# Side-chain swaps in a minibinder against an ArsR/SmtB family transcription factor

Target, from Rhodospirillales: MNLVAGEVSELMRALANPHRLMLLCQLVEGEKSVGELAEALDLRQPTVSQHLALMRRDDLVRSRREGQVIRYRLGRPEVGRMMGFLYQTFCGPGAAAGPQADEAASDSKSE

Starting binder, 68 residues: QSPSPRSGAILFAQAFDFVVSATKKLSDDEVRALRDRSVNLARRQGSEEGERFMRSLFDDVLAYRAAQ

Predicted complex (target, then binder):
């Protein structure tokens, strides 16, 4: 029925980079700092920072400075689109509607 | 170390490993239902790229499971 908490947590332990996809899922919800990501996944900030640095090299995430805080977002547009579909499939019911914000782009007309 | 427009391929590989593990206790019918849901979501949003990605991802997972 639901694949959410228990199986996702078990999967994260089994993968070589178990937290990267979950971090990407968190960024589907919007830009987040290292602290926000660490809290959301119950991880230590240095661990999160290391994953983000590696994923930034692959353009899976991008960053910007906001005052004294660095905020991360999904990188290339196609990464964002693919993560939106993965998020709705695996990352929980409440956030499953995150991509609904692009309802205007639902291809309203066939021009 | 060279920048690459391979972000989608890297994401696909990470997603494959994730889906195999996340669906370990599901039946093939349940995995197909997840595939269909994901593909239909992409289709409704007009994303042929998303449709291909999700279909390929889950079909590869199903093929992997069948070889087990």
């Amino acid at each position: 029925m639901n694949l959410v908490a228990g199986e996702v947590s078990e999967l994260m332990r089994a993968l070589a980079n178990p937290h990267r996809l979950m971090l990407l899922c968190q960024l589907v919800e919007g830009e987040k700092s290292v602290g926000e990501l660490a809290e959301a996944l119950d991880l230590r900030q240095p661990t999160v920072s290391q994953h983000l640095a590696l994923m930034r090299r692959d353009d899976l995430v991008r960053s910007r400075r906001e005052g004294q805080v660095i905020r991360y977002r999904l990188g290339r547009p196609e990464v964002g689109r693919m993560m939106g579909f993965l998020y709705q499939t695996f990352c929980g019911p409440g956030a499953a509607a995150g991509p609904q914000a692009d309802e205007a782009a639902s291809d309203s007309k066939s021009e | 170390q060279s920048p690459s427009p391979r972000s989608g391929a890297i994401l696909f590989a990470q997603a494959f490993d994730f889906v195999v593990s996340a669906t370990k206790k599901l039946s093939d019918d349940e995995v197909r239902a997840l595939r269909d849901r994901s593909v239909n979501l992409a289709r409704r949003q007009g994303s042929e790229e998303g449709e291909r990605f999700m279909r390929s991802l889950f079909d590869d997972v199903l093929a992997y499971r069948a070889a087990q």

The site was largely helical. Binder helix 1 lay against target Leu21, Asp58, Val79, Met82, Met83, Leu86 and Phe90, while helices 2 and 3 met the target between Arg81 and Phe90. All structures and binding outcomes here were predicted by computation, not measured experimentally.

## Design 1: S38A, A42Y, L57F

Engineered into the starting binder, S38A, A42Y and L57F loosened predicted binding. In helix 2, Ser38 had hydrogen-bonded to target Thr89 and Ala42 had rested on Phe85; Leu57 in helix 3 had grazed target Leu86. No reliable pose emerged. Tyrosine may have been too bulky beside Phe85.

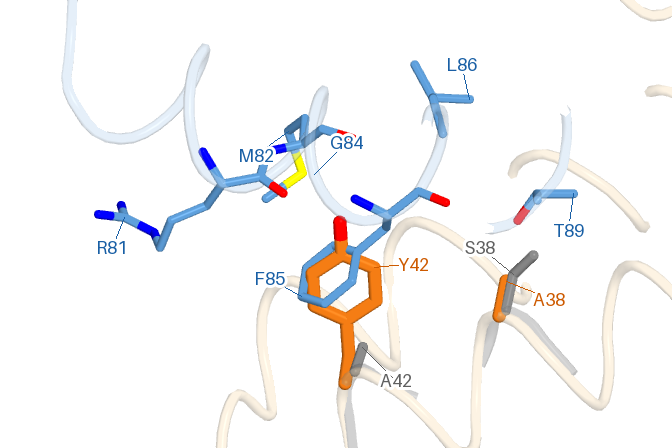
A42Y and S38A overlaid on the earlier pose near target Phe85 and Thr89, with old side chains gray, new ones orange and target residues blue. The close-ups each come from a single predicted structure, whose polar contacts are dashed; only those that persist from model to model count as bonds in the text.

## Design 2: S47L

Following S47L, modelled binding was reduced relative to the start. Binder loop residue Ser47 had sat against target Phe85, and the variant could not be placed with confidence. This single swap suggested that the loop needed a small or polar residue.

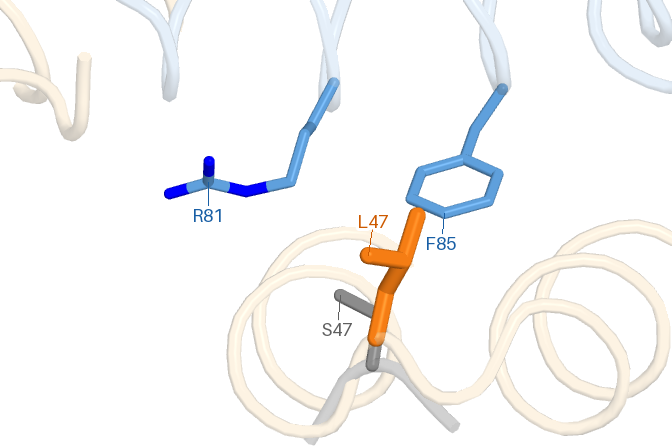
S47L overlaid on the earlier pose near target Arg81 and Phe85.

## Design 3: Q14Y

Under Q14Y, predicted affinity moved sharply upward. Gln14 in helix 1 had only brushed target Arg20, Leu24 and Leu60. Tyrosine packed against Arg20, Met55 and Leu60 and hydrogen-bonded to Arg20, its ring probably filling an underused pocket. The pose shifted, adding a salt bridge from binder Arg6 to target Asp58 and bringing binder Phe18 onto target Met22. This became the running best.

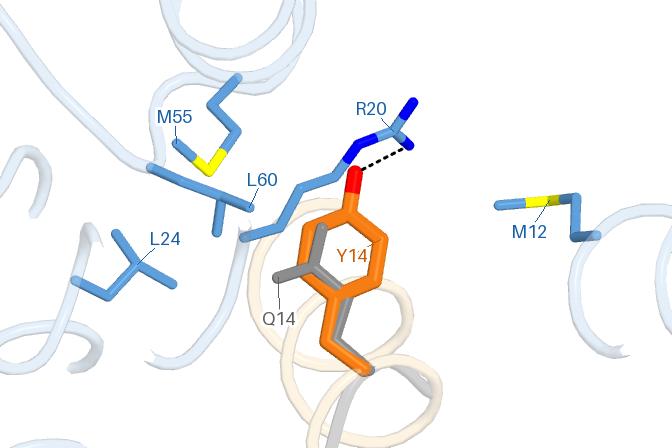
Q14Y near target Arg20, Met55 and Leu60, with the old binder overlaid on the new pose.

## Design 4: L11K, A15G, S38G

Here L11K, A15G and S38G greatly lowered computed binding. Binder Leu11 had nestled among target Val79, Met82 and Met83, while binder Ala15 and Ser38 had met Leu86 and Thr89. No dependable complex resulted. Burying a charge was plausibly costly, and glycines can destabilize helices.

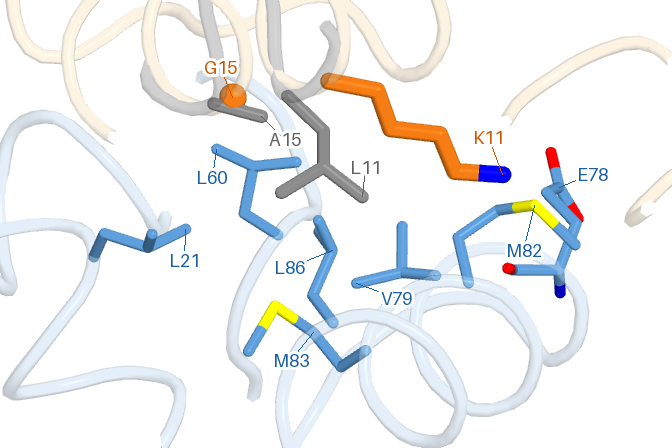
L11K and A15G overlaid on the earlier pose near target Val79, Met82, Met83 and Leu86.

## Design 5: R6L, L11V, E49K

In the model, R6L, L11V and E49K appeared to compromise binding severely. The swaps shortened binder Leu11 and removed the salt-bridge partners of target Asp58 and Arg81, namely binder Arg6 and Glu49 (helix 3). The new lysine may also have repelled Arg81, although the pose was too uncertain to tell.

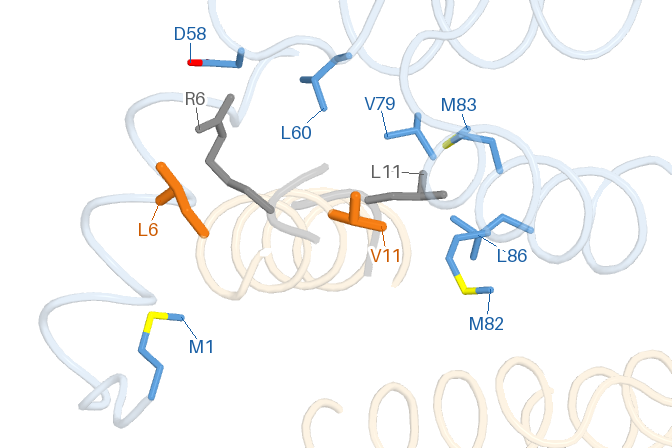
L11V and R6L near target Asp58, Val79, Met82 and Met83.

## Design 6: G8L, A22F, Q45A

After G8L, A22F and Q45A, the binder was predicted to bind much more tightly. Previously unengaged helix 1 positions now made contact, Leu8 with target Glu78 and Val79, and Phe22 with target Phe90 and Gly98. Binder Ala45 stayed on target Phe85. The added nonpolar surface probably outweighed losing binder Ser38's hydrogen bond to target Thr89 and binder Phe53's contact with target Leu86. All three swaps were carried forward.

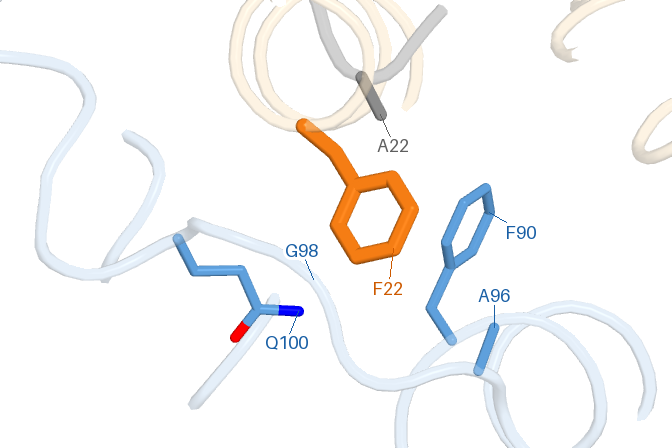
A22F near target Phe90 and Gly98.

## Design 7: S7A

Introduced into the running best, S7A roughly preserved predicted binding. Ser7 in helix 1 had hydrogen-bonded to the backbone of target Asp58, whereas alanine only skimmed that region. The bond therefore seemed dispensable, but the swap was not kept.

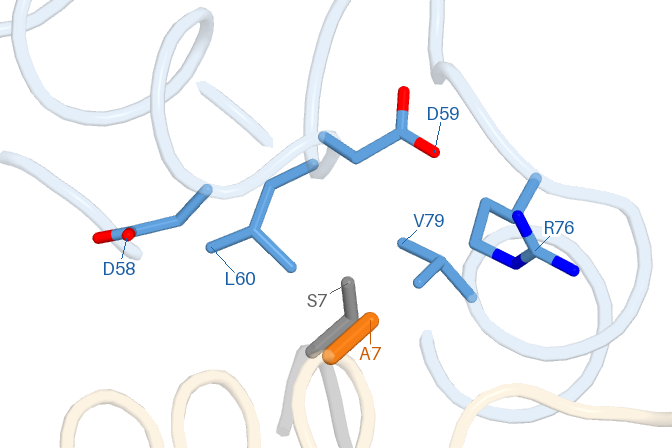
S7A near target Asp58 and Arg76.

## Design 8: I10L, F18W, L57V

Following I10L, F18W and L57V, computed binding was greatly reduced. Binder Trp18 retained target Leu21, Met22 and Phe90 but exchanged Pro18 for Pro99. Binder Leu10 added target Leu60, binder Val57 made no stable contact, and binder Tyr14 left target Met55. The larger ring may have unsettled helix 1, though the contacts did not clearly explain so large a loss.

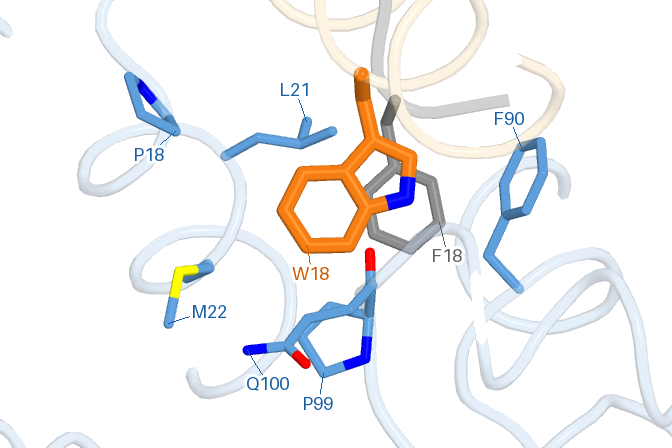
F18W near target Pro18, Leu21, Met22 and Phe90.

## Design 9: S21E

Under S21E, predicted affinity hardly moved. Neither serine nor glutamate at this helix 1 position engaged the target consistently, so the charge presumably stayed in solvent. Design 6 remained the running best.

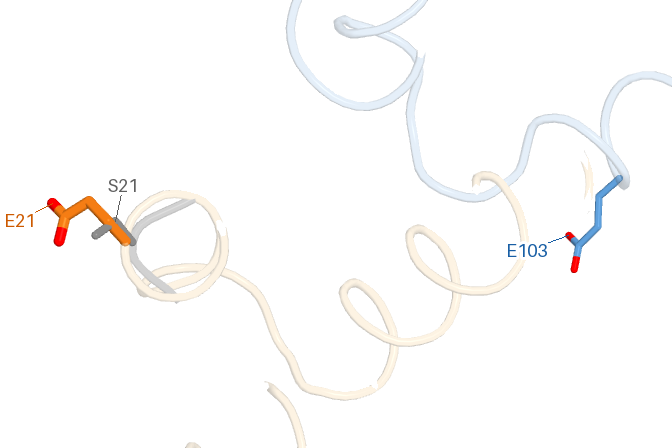
S21E with target Glu103.

## Design 10: Y14L, A45G, E49R

Here Y14L, A45G and E49R lowered modelled binding steeply. Binder Leu14 still touched target Arg20 but lacked tyrosine's hydrogen bond and its reach to Met55 and Leu60. Binder Gly45 lost target Phe85, and binder Arg49 could not pair with target Arg81. Each loss may have contributed.

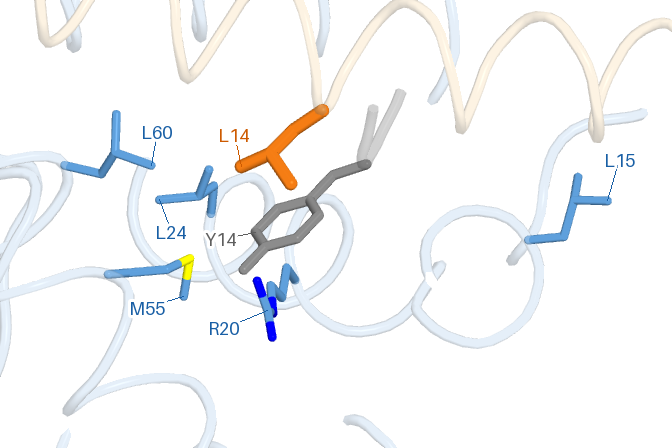
Y14L near target Arg20, Met55 and Leu60.

## Design 11: S47I, E49L, R65Q

By computation, S47I, E49L and R65Q appeared to weaken binding drastically. No trustworthy pose was found. Binder Arg65 had lain outside the interface, so likelier causes were added loop bulk beside target Phe85 and removal of the acid that paired with target Arg81.

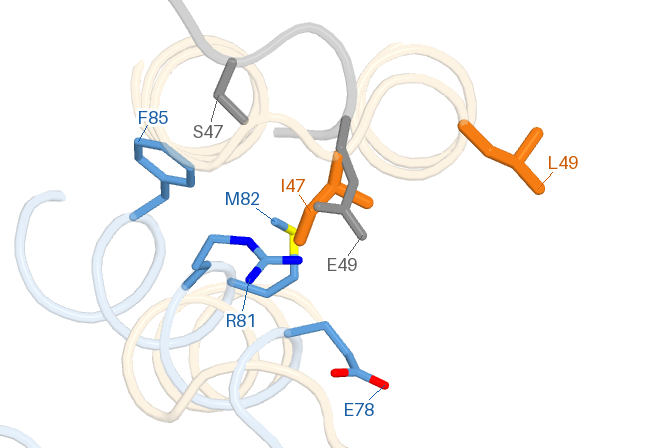
E49L and S47I overlaid on the earlier pose near target Arg81 and Phe85.

## Design 12: P5E, L26S, S38A

After P5E, L26S and S38A, the binder was expected to bind more tightly. Binder Ala38 lay against target Thr89 as serine had, while binder positions 5 (helix 1) and 26 (a loop) made no lasting contact before or after. The contacts did not explain the gain; alanine's preference for helices may have helped. This became the running best.

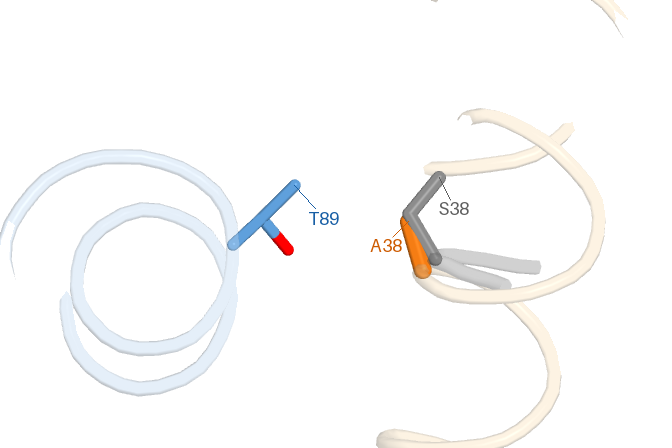
S38A beside target Thr89.

## Design 13: F22Y

Built into the running best, F22Y left predicted binding about the same and was not retained. The binder's ring stayed on target Phe90, trading Gly98 for Pro99. The hydroxyl apparently added little to the aromatic contact.

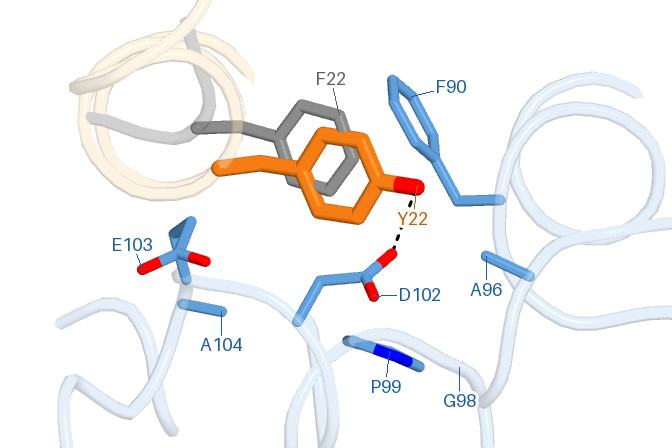
F22Y near target Phe90, Gly98 and Pro99.

## Design 14: S4N, L8N, Y64W

Following S4N, L8N and Y64W, modelled binding was reduced. In helix 1, Asn4 lost serine's hydrogen bond to target Glu78. Binder Asn8 hydrogen-bonded to target Arg76 and Glu78, perhaps a poor exchange for leucine's packing, since polar groups must shed water to pair. Binder Glu49 also came near the like-charged Glu78, while binder Trp64 stayed off the interface.

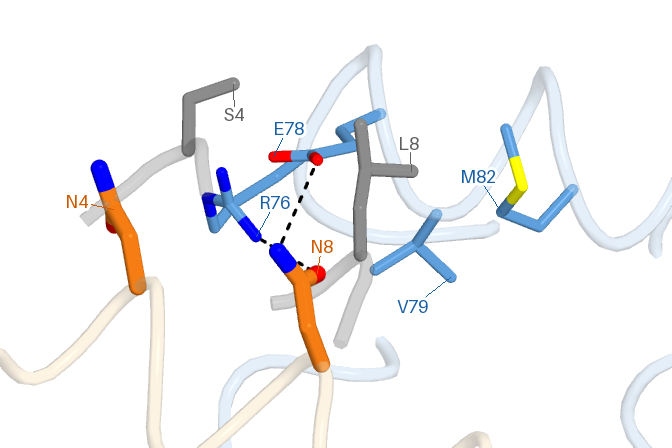
L8N and S4N near target Arg76, Glu78 and Val79.

## Design 15: A42V

Under A42V, computed affinity held about level. Valine, like alanine, rested on target Phe85. New packing on target Pro18 and Leu86 may have offset a lost Val79 contact and lost polar links to Arg20 and Arg81. The swap was not carried forward.

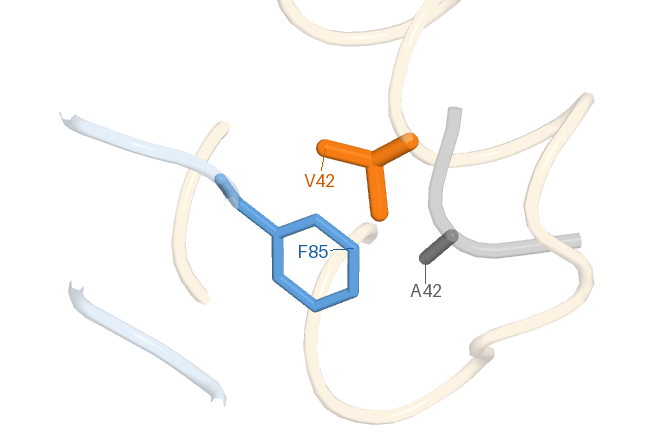
A42V beside target Phe85.

## Design 16: S7W, L8R, Y64R

Here S7W, L8R and Y64R kept predicted binding steady. Binder Trp7 covered target Arg76, Glu78 and Val79, while neither new arginine held a contact and binder Leu11 lost target Val79 and Met83. Tryptophan possibly replaced the packing that binder Leu8 had supplied. The running best was unchanged.

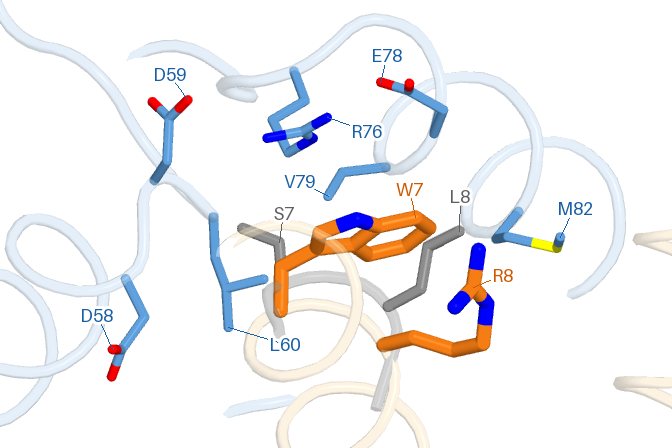
S7W and L8R near target Arg76, Glu78 and Val79.

## Design 17: A15N, V19I, R37E

In the prediction, A15N, V19I and R37E appeared to compromise binding heavily. Binder Ala15 and Val19 had faced target Leu86 and Phe90, and Arg37 in helix 2 had hydrogen-bonded to the target backbone at Thr89 and Gly94. The variant could not be positioned reliably. Glutamate cannot donate such bonds, and extra polarity or bulk may have disturbed the nonpolar contacts.

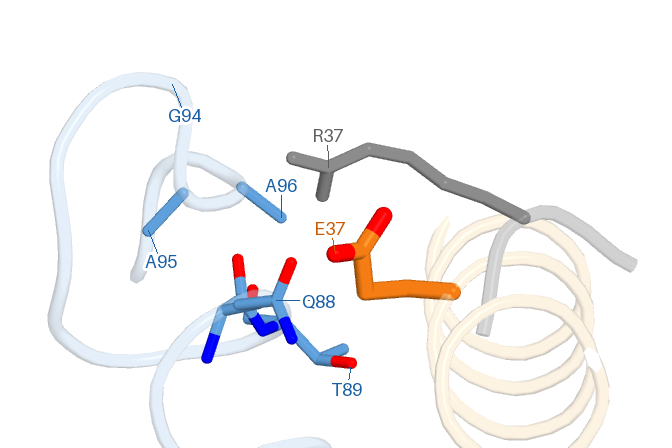
R37E overlaid on the earlier pose near target Thr89 and Gly94.

## Design 18: S4K, S7K, S21W

After S4K, S7K and S21W, the binder was predicted to bind more loosely. The lysines gave up the serines' hydrogen bonds to target Glu78 and Asp58, and binder Lys4 approached the like-charged target Arg81. Binder Arg6 lost its salt bridge and Tyr14 its hydrogen bond. Contacts from binder Trp21 to target Pro18 and Glu103 apparently did not compensate.

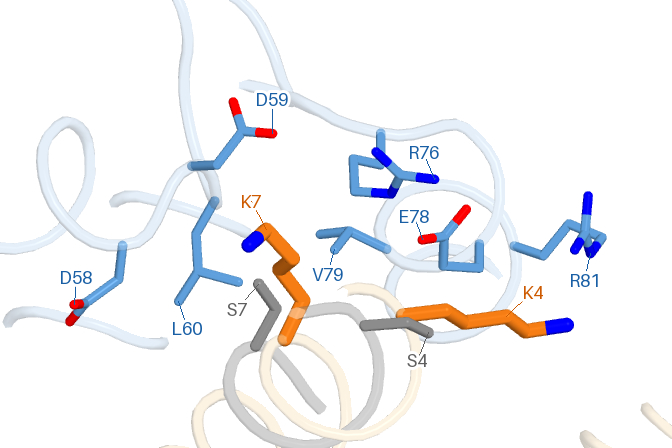
S7K and S4K near target Asp58, Glu78 and Arg81.

## The best design and the target's preferences

Design 12 was best overall, with far stronger predicted binding than the start. It carried P5E, G8L, Q14Y, A22F, L26S, S38A and Q45A.

Final binder: QSPSERSLAILFAYAFDFVVSFTKKSSDDEVRALRDRAVNLARRAGSEEGERFMRSLFDDVLAYRAAQ

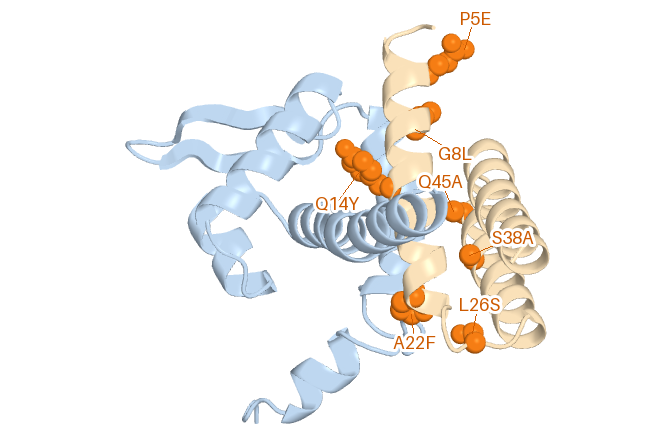
The final complex, with the target pale blue, the binder pale orange and side chains differing from the start as orange spheres.

The predictions favored a largely nonpolar face on binder helix 1: Leu8 and Leu11 around target Val79, a small Ala15 against target Leu86, and Phe18, Val19 and either phenylalanine or tyrosine at 22 around target Phe90. Binder Tyr14, reaching target Arg20, Met55 and Leu60, was the only gain traced to a single swap. Elsewhere they favored compact side chains at binder positions 38, 42, 45 and 47 along target Phe85 and Thr89, binder Arg37 against the target backbone, and an acid at binder position 49 facing target Arg81.

They disfavored leucine at binder position 47. On evidence from combined swaps only, they also disfavored polar residues at 11 and 15, glycines in the contacting helices, tryptophan at 18, tyrosine at 42, an acid at 37, and positive charge at 4 or 49.